Q: The target is a PilT protein domain protein from Spirochaetia, with this sequence: MKRILIDTNIILDYLMNRDPFFENSKKIIDLCVNNIIECYIAAHTITNLFYILRKYYSYSERKEIILELYKIFTIIPIDDKKINLVLIDKDCKDIEDGLQIECAKEYDLDYIVTRNTSDFFNSKIKAIEHNIFITLIE

The starting design is a 67-residue minibinder: MSEETRRLAKEVREEIKDVEENGSSALKLFAILFQLKKADKELAKELVEEFIKRNPKYSEKFEIFLQ

Modelled complex:
């Protein structure tokens, strides 16, 4: 069973019907729900979702939606050790992506599933686009 | 019925079908029901009542739309 980190945009593309990414994002979420793969998100994905979804949902509605997400994903915490590793890494160009990489490393995950692998170029945990990942597990 | 309400109702019915027929996540259905409830509370309630009657395992999760 593959163990993967889900990039925040996968969840957003699914919830908001964002084409052309919606179909593959939905397939990833369905694999998570049906326990075909083990699905993880970094803790800061939660705050990113709260912020972005504010355009469409009230605060209480966003709480309800995010509580349902908790049933699908295992949340990987962000501690001072991961933050320090990202900050001292001379090759890290984006702290949020760096924190996702460190979360995937801590749990020894198989992949980071994203629609933009260039953001994860130097990751020890392989980044893979959702369309390519889906072909690996079919 | 407004155009927005018609669009949201169509989306809700499509998501219900996907959940029932393909074993898809009910997460998006849960989310778009908040939008339909704001547009037409009684229609949202009716669709949820029919859904949980066919799918009793979802009754607790979707109870918020019956109120």
């Amino acid at each position: 069973m593959k163990r993967i980190l889900i990039d925040t945009n996968i969840i957003l593309d699914y919830l908001m019907n964002r084409d052309p990414f919606f179909e593959n994002s939905k397939k990833i979420i369905d694999l998570c729900v049906n326990n075909i793969i083990e699905c993880y998100i970094a803790a800061h994905t939660i705050t990113n979702l709260f912020y972005i979804l504010r355009k469409y949902y009230s605060y209480s509605e966003r709480k309800e939606i995010i509580l349902e997400l908790y049933k699908i994903f295992t949340i990987i915490p962000i501690d001072d050790k991961k933050i320090n590793l990202v900050l001292i890494d001379k090759d890290c160009k984006d702290i949020e992506d760096g924190l996702q990489i460190e979360c995937a490393k801590e749990y020894d995950l198989d992949y980071i599933v994203t629609r933009n692998t260039s953001d994860f170029f130097n990751s020890k945990i392989k980044a893979i686009e959702h369309n390519i990942f889906i072909t690996l597990i079919e | 019925m407004s155009e927005e309400t018609r669009r949201l109702a169509k989306e809700v019915r499509e998501e219900i079908k996907d959940v029932e027929e393909n074993g898809s996540s009910a997460l998006k259905l849960f989310a778009i029901l908040f939008q339909l409830k704001k547009a037409d509370k009684e229609l949202a309630k009716e669709l949820v009542e029919e859904f949980i009657k066919r799918n009793p395992k979802y009754s607790e999760k979707f109870e918020i739309f019956l109120q």

Where do they meet?

A: Mostly on target helices. The binder's second helix lies along a nonpolar patch formed by target Tyr14, Leu15, Tyr57, Ile65, Leu69 and Ile72. Target Lys26 and Asp30 border one end, and Glu61, Glu64 and Glu68 form an acidic edge. All structures and outcomes here come from comparing computed models, and none is measured. Each step edits the template, meaning the best design so far.

Q: Step 1 makes E11W, L27Y and K61Q. Binder Glu11 hydrogen-bonds to target Asn17, Leu27 nestles against target Tyr14, Leu15, Leu69 and Ile72, and Lys61 pairs with target Glu68. Do these edits loosen the binder's hold?

A: Yes, the predicted hold is greatly reduced, and no reliable pose emerges. Tyrosine may crowd the leucine's niche, and glutamine cannot form the salt bridge, but the effects cannot be separated.

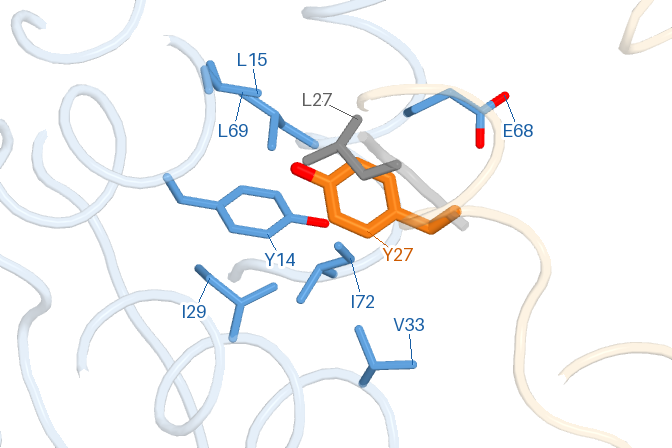
L27Y is shown near target Tyr14, Leu15, Leu69 and Ile72, with the old side chain gray, the new one orange and target residues blue. These views use one predicted model apiece and draw its polar contacts as dashes; the text counts only contacts that most of the models share.

Q: Step 2 is S24E, in a binder loop where the serine hydrogen-bonds to target Lys26 and Asp30. Does it bring stronger binding?

A: No, modelled binding weakens sharply, and the binder's placement becomes uncertain. The likely cause is that a small hydrogen-bond donor gives way to a longer, negative side chain beside the target's negative Asp30.

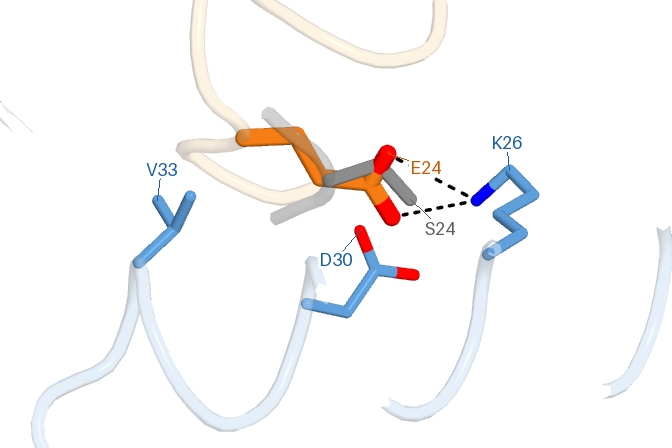
S24E is shown with target Lys26, Asp30 and Val33.

Q: Step 3 combines L27Q, F34Y and Q35M in the second helix. Binder Leu27 occupies the nonpolar patch, Phe34 rests on target Tyr57, Glu61, Glu64 and Ile65, and Gln35 hydrogen-bonds to target Tyr57. Does this cost any binding?

A: Yes, much of the predicted binding is lost, with no dependable pose to inspect. Burying a polar amide at position 27 is a plausible cause, though the other edits may contribute.

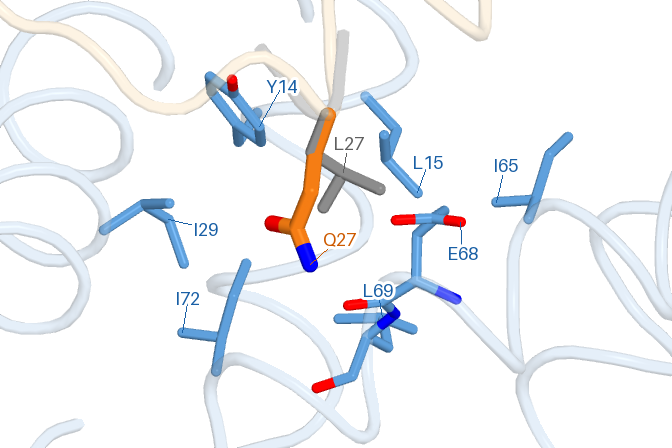
L27Q is laid onto the earlier design's pose, near target Tyr14, Leu15, Leu69 and Ile72.

Q: Step 4 makes D18E, A31S and F34V. Binder Asp18 forms a salt bridge with target Lys26, while Ala31 and Phe34 both touch target Ile65. Is the combination favourable?

A: No, it is computed to be strongly unfavourable, and the pose is unresolved. Valine may leave the aromatic ring's space unfilled, and serine adds polarity on a nonpolar surface, but no edit is isolated.

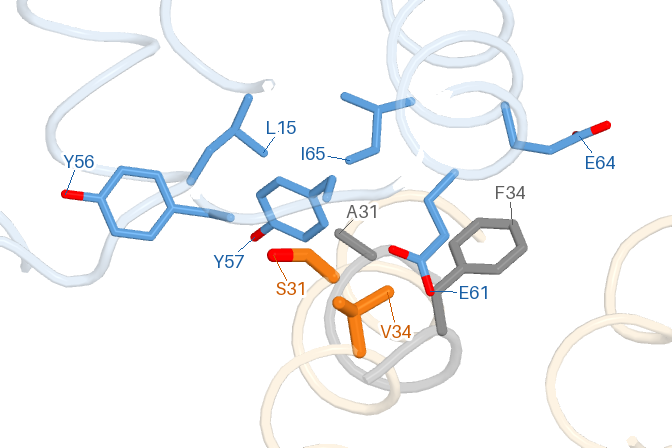
F34V and A31S are shown with target Leu15, Tyr57, Glu61, Glu64 and Ile65.

Q: Step 5 is A31M alone, replacing the alanine that touches target Ile65. True or false: the binder no longer binds as well as the template.

A: False; it is predicted to bind about as well. Methionine also reaches target Leu15 and Tyr57, but binder Leu27 loses target Tyr14, and Glu11 loses target Asn17. Gains and losses may cancel, and the edit is not kept.

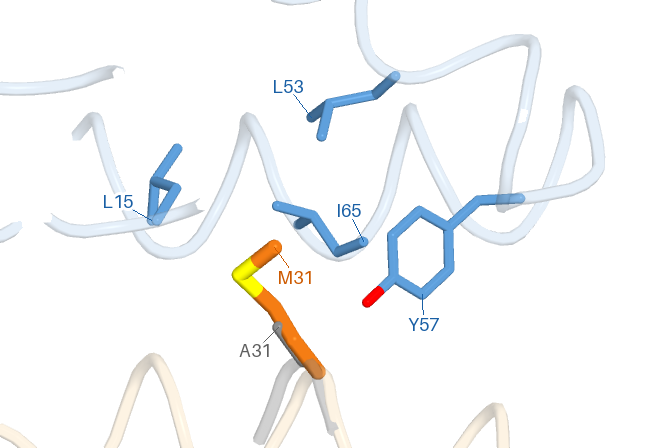
A31M is shown with target Leu15, Leu53, Tyr57 and Ile65.

Q: Step 6 joins L27V, A31M and Q35M, changing two binder residues on the nonpolar patch and the glutamine bonded to target Tyr57. Does affinity drop?

A: No, predicted affinity seems steady, but the pose shifts. Binder Val27 now meets target Lys71, Met31 meets target Tyr14, Glu68 and Leu69, and Met35 meets target Tyr14 and Leu15. The salt bridge to target Lys26 disappears, while binder Arg7 forms one with target Asp19. This looks like an alternative fit of similar quality, and the template stays.

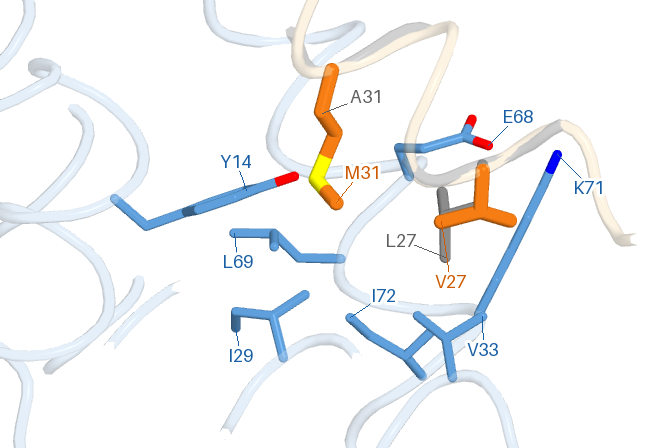
L27V and A31M are shown near target Tyr14, Glu68, Leu69 and Lys71, with the old binder laid onto the new pose.

Q: Step 7 makes D18Y, K61Y and I64H. Binder Asp18 and Lys61 pair with target Lys26 and Glu68, and Ile64 leans on target Glu64. Is the hold reduced?

A: Yes, the modelled hold is far weaker, and no trustworthy pose remains. Trading two salt bridges for bulky rings could explain it, although the histidine may matter too.

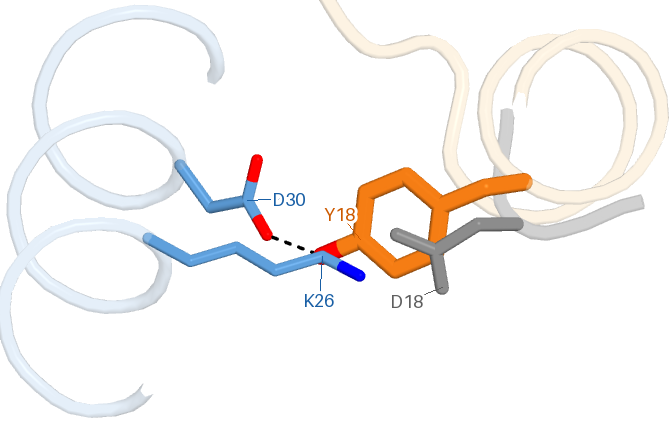
D18Y is shown with target Lys26 and Asp30.

Q: Step 8 makes K28E, I32V and F34Y. Binder Lys28 lies against target Tyr14 and Phe22 and hydrogen-bonds to Asn17. Binder Ile32 only grazes target Tyr57, on which Phe34 rests. Does stronger binding result?

A: No, predicted binding weakens greatly, and the binder cannot be placed with confidence. Reversing the charge at position 28 is the most drastic change and so the main suspect, but it is not tested alone.

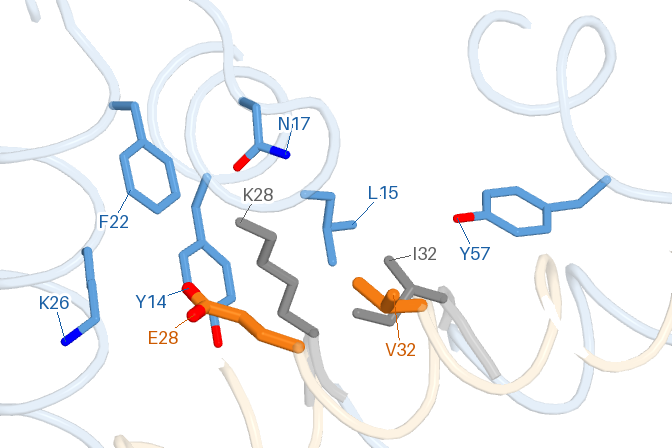
K28E and I32V are laid onto the earlier design's pose, near target Tyr14, Asn17, Phe22 and Tyr57.

Q: Step 9 makes L27I, A31M and K38R. Binder Leu27 and Ala31 sit on the nonpolar patch, and Lys38 pairs with target Glu61. Is there a cost in binding?

A: No, the design gains predicted binding and becomes the template. Ile27 touches target Tyr14, Ile65, Glu68 and Leu69, and Met31 spans target Leu15, Tyr57 and Ile65. Arg38 keeps the salt bridge and adds a hydrogen bond to the backbone of target Tyr56. Binder Lys28 also now bonds to the backbone of target Tyr14 and Leu15. Since A31M alone is neutral, the gain probably needs at least one of its companions.

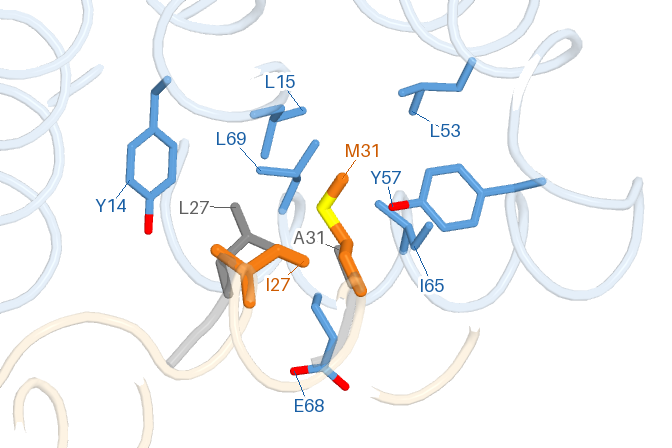
L27I and A31M are shown with target Tyr14, Leu15, Tyr57, Ile65 and Leu69.

Q: Step 10 makes M31V, R38K and K61R. Binder Met31 and Arg38 have the contacts just described, and Lys61 pairs with target Glu68. Is this change favourable?

A: No, it is predicted to be unfavourable. Val31 no longer reaches target Leu15, while Lys38 keeps the arginine's contacts. Arg61 retains its salt bridge but approaches the target's positive Lys71. Lost packing or charge repulsion could be responsible.

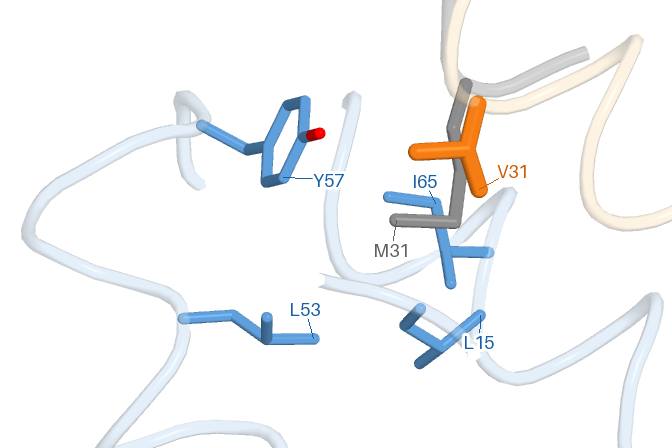
M31V is shown with target Leu15, Leu53, Tyr57 and Ile65.

Q: Step 11 is K28R. The lysine lies against target Tyr14 and Phe22, bonding to Asn17 and the backbone of Tyr14 and Leu15. True or false: binding falls below the template's.

A: False; it is expected to bind better, and this becomes the template. Arg28 keeps the backbone bonds and aromatic contacts but drops target Asn17. No new partner explains the gain, though arginine's flat, charged group may suit those rings and backbone carbonyls better.

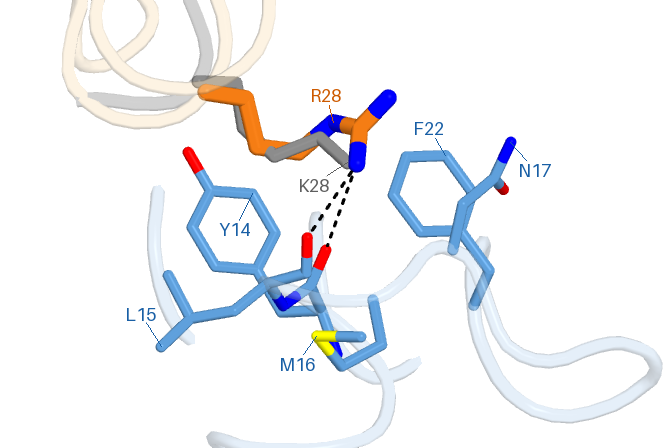
K28R is shown with target Tyr14, Leu15, Asn17 and Phe22.

Q: Step 12 is I52V, in the binder's third helix, with no consistent target contact. Does it reduce affinity?

A: No, computed affinity seems steady. Valine also stays clear of the target, which probably explains the result, and the template is unchanged.

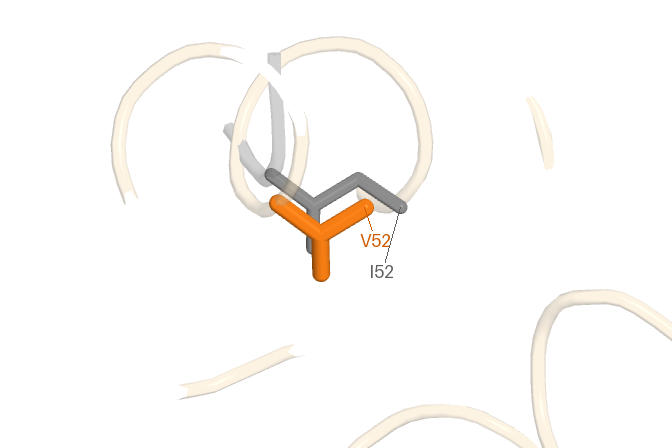
I52V is shown, with no target residue close enough to draw.

Q: Step 13 makes F34Y, R38K and K61R. Binder Phe34 touches target Tyr57, Glu61 and Ile65, while Arg38 and Lys61 pair with target Glu61 and Glu68. Does the hold loosen?

A: No, the predicted hold is about the same, and the edits are not kept. Tyr34 loses target Ile65, both salt bridges persist, and Arg61 again nears target Lys71. R38K and K61R being tolerated here points toward M31V as the problem in step 10, although the backgrounds differ.

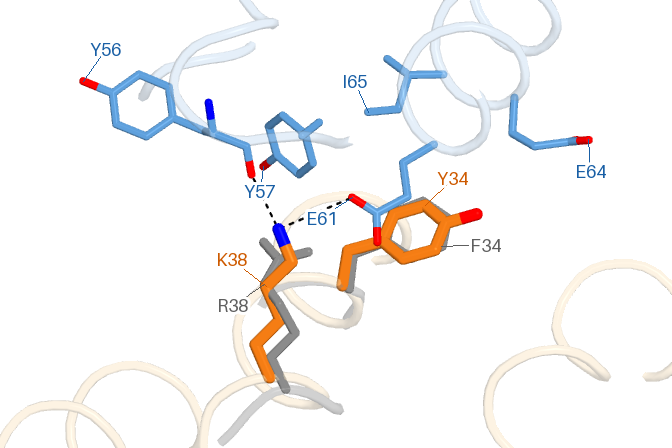
F34Y and R38K are shown with target Tyr56, Tyr57, Glu61 and Ile65.

Q: Step 14 is S59R, in the binder's fourth helix, where the serine has no lasting target contact. Does it strengthen binding?

A: No, modelled binding roughly matches that of the template, which stays. The arginine finds no steady partner, suggesting that extra positive charge does little unless it reaches the acidic edge.

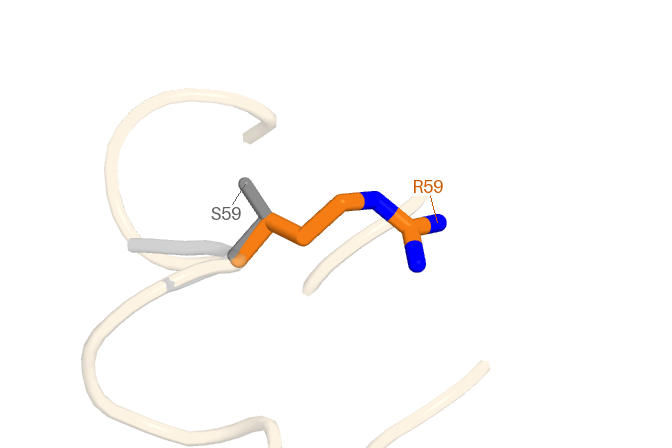
S59R is shown, with no target residue near enough to appear.

Q: Step 15 is I27V. In the current template, the isoleucine touches target Tyr14, Leu15, Glu68 and Leu69. Does trimming it cost anything?

A: No, it gains predicted binding and is carried forward. Valine keeps those partners and adds target Ile65. The smaller side chain may let the helix settle more snugly. Context seems to matter, since Val27 comes with a shifted pose and no gain in step 6.

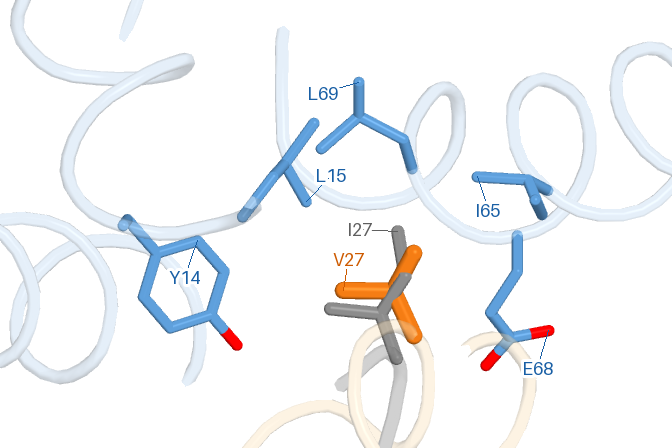
I27V is shown with target Tyr14, Leu15, Ile65, Glu68 and Leu69.

Q: Step 16 makes E14Q, N22L and F30L. Binder Glu14 has no stable target contact, Asn22 just brushes target Asn34, and Phe30 rests on target Glu64 and Ile65. Is this favourable?

A: Yes, it is predicted to be strongly favourable, and it becomes the template. Gln14 stays off the interface, Leu22 hydrogen-bonds through its backbone to target Asn34, and Leu30 keeps the phenylalanine's partners. Binder Asp18 also no longer sits close to the like-charged target Asp30. Better seating and less repulsion may help, but these modest changes do not fully explain so large a gain, and no single edit can be credited.

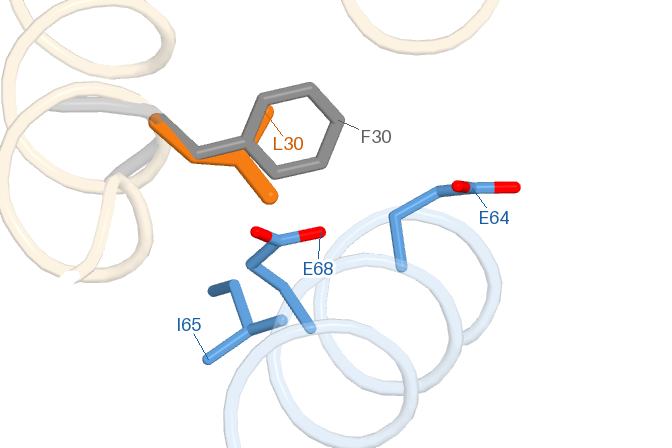
F30L is shown with target Glu64, Ile65 and Glu68.

Q: Which design is best overall?

A: The one from step 16, predicted to bind far better than the start. It carries E14Q, N22L, L27V, K28R, F30L, A31M and K38R: MSEETRRLAKEVRQEIKDVEELGSSAVRLLMILFQLKRADKELAKELVEEFIKRNPKYSEKFEIFLQ

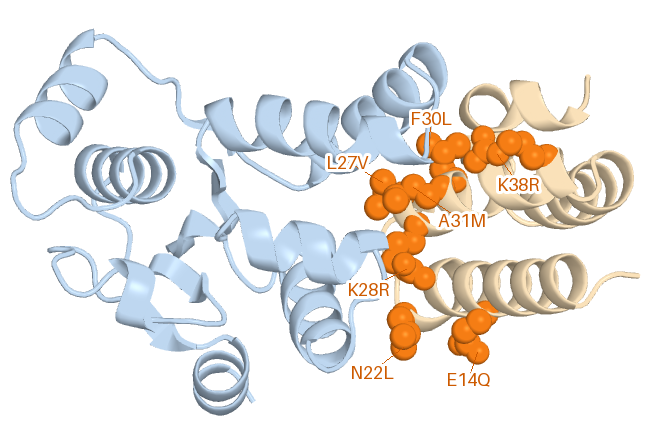
The whole final complex is shown with the target pale blue, the binder pale orange and the side chains that differ from the start as orange spheres.

Q: What does this target want from a binder?

A: The predictions favour a nonpolar face on the binder's second helix: compact valine at 27, leucine at 30, methionine reaching target Leu15 from 31, and an aromatic ring at 34. Around that face, they favour arginine at 28 against the target's rings and backbone, Gln35 bonding to target Tyr57, and positive side chains at 38 and 61 facing the acidic edge. At the other end, binder Asp18 and Ser24 engage target Lys26, the serine also bonds to target Asp30, and the backbone at 22 meets target Asn34. Only Val27, Arg28 and Ser24 have an advantage shown by single edits.

The predictions argue against glutamate at binder position 24. Less certainly, because those edits come in groups, they also disfavour bulky or polar residues at 27, negative charge at 28, a small residue at 34 and removal of the flanking salt bridges. The edits at 52 and 59, away from the interface, make little predicted difference.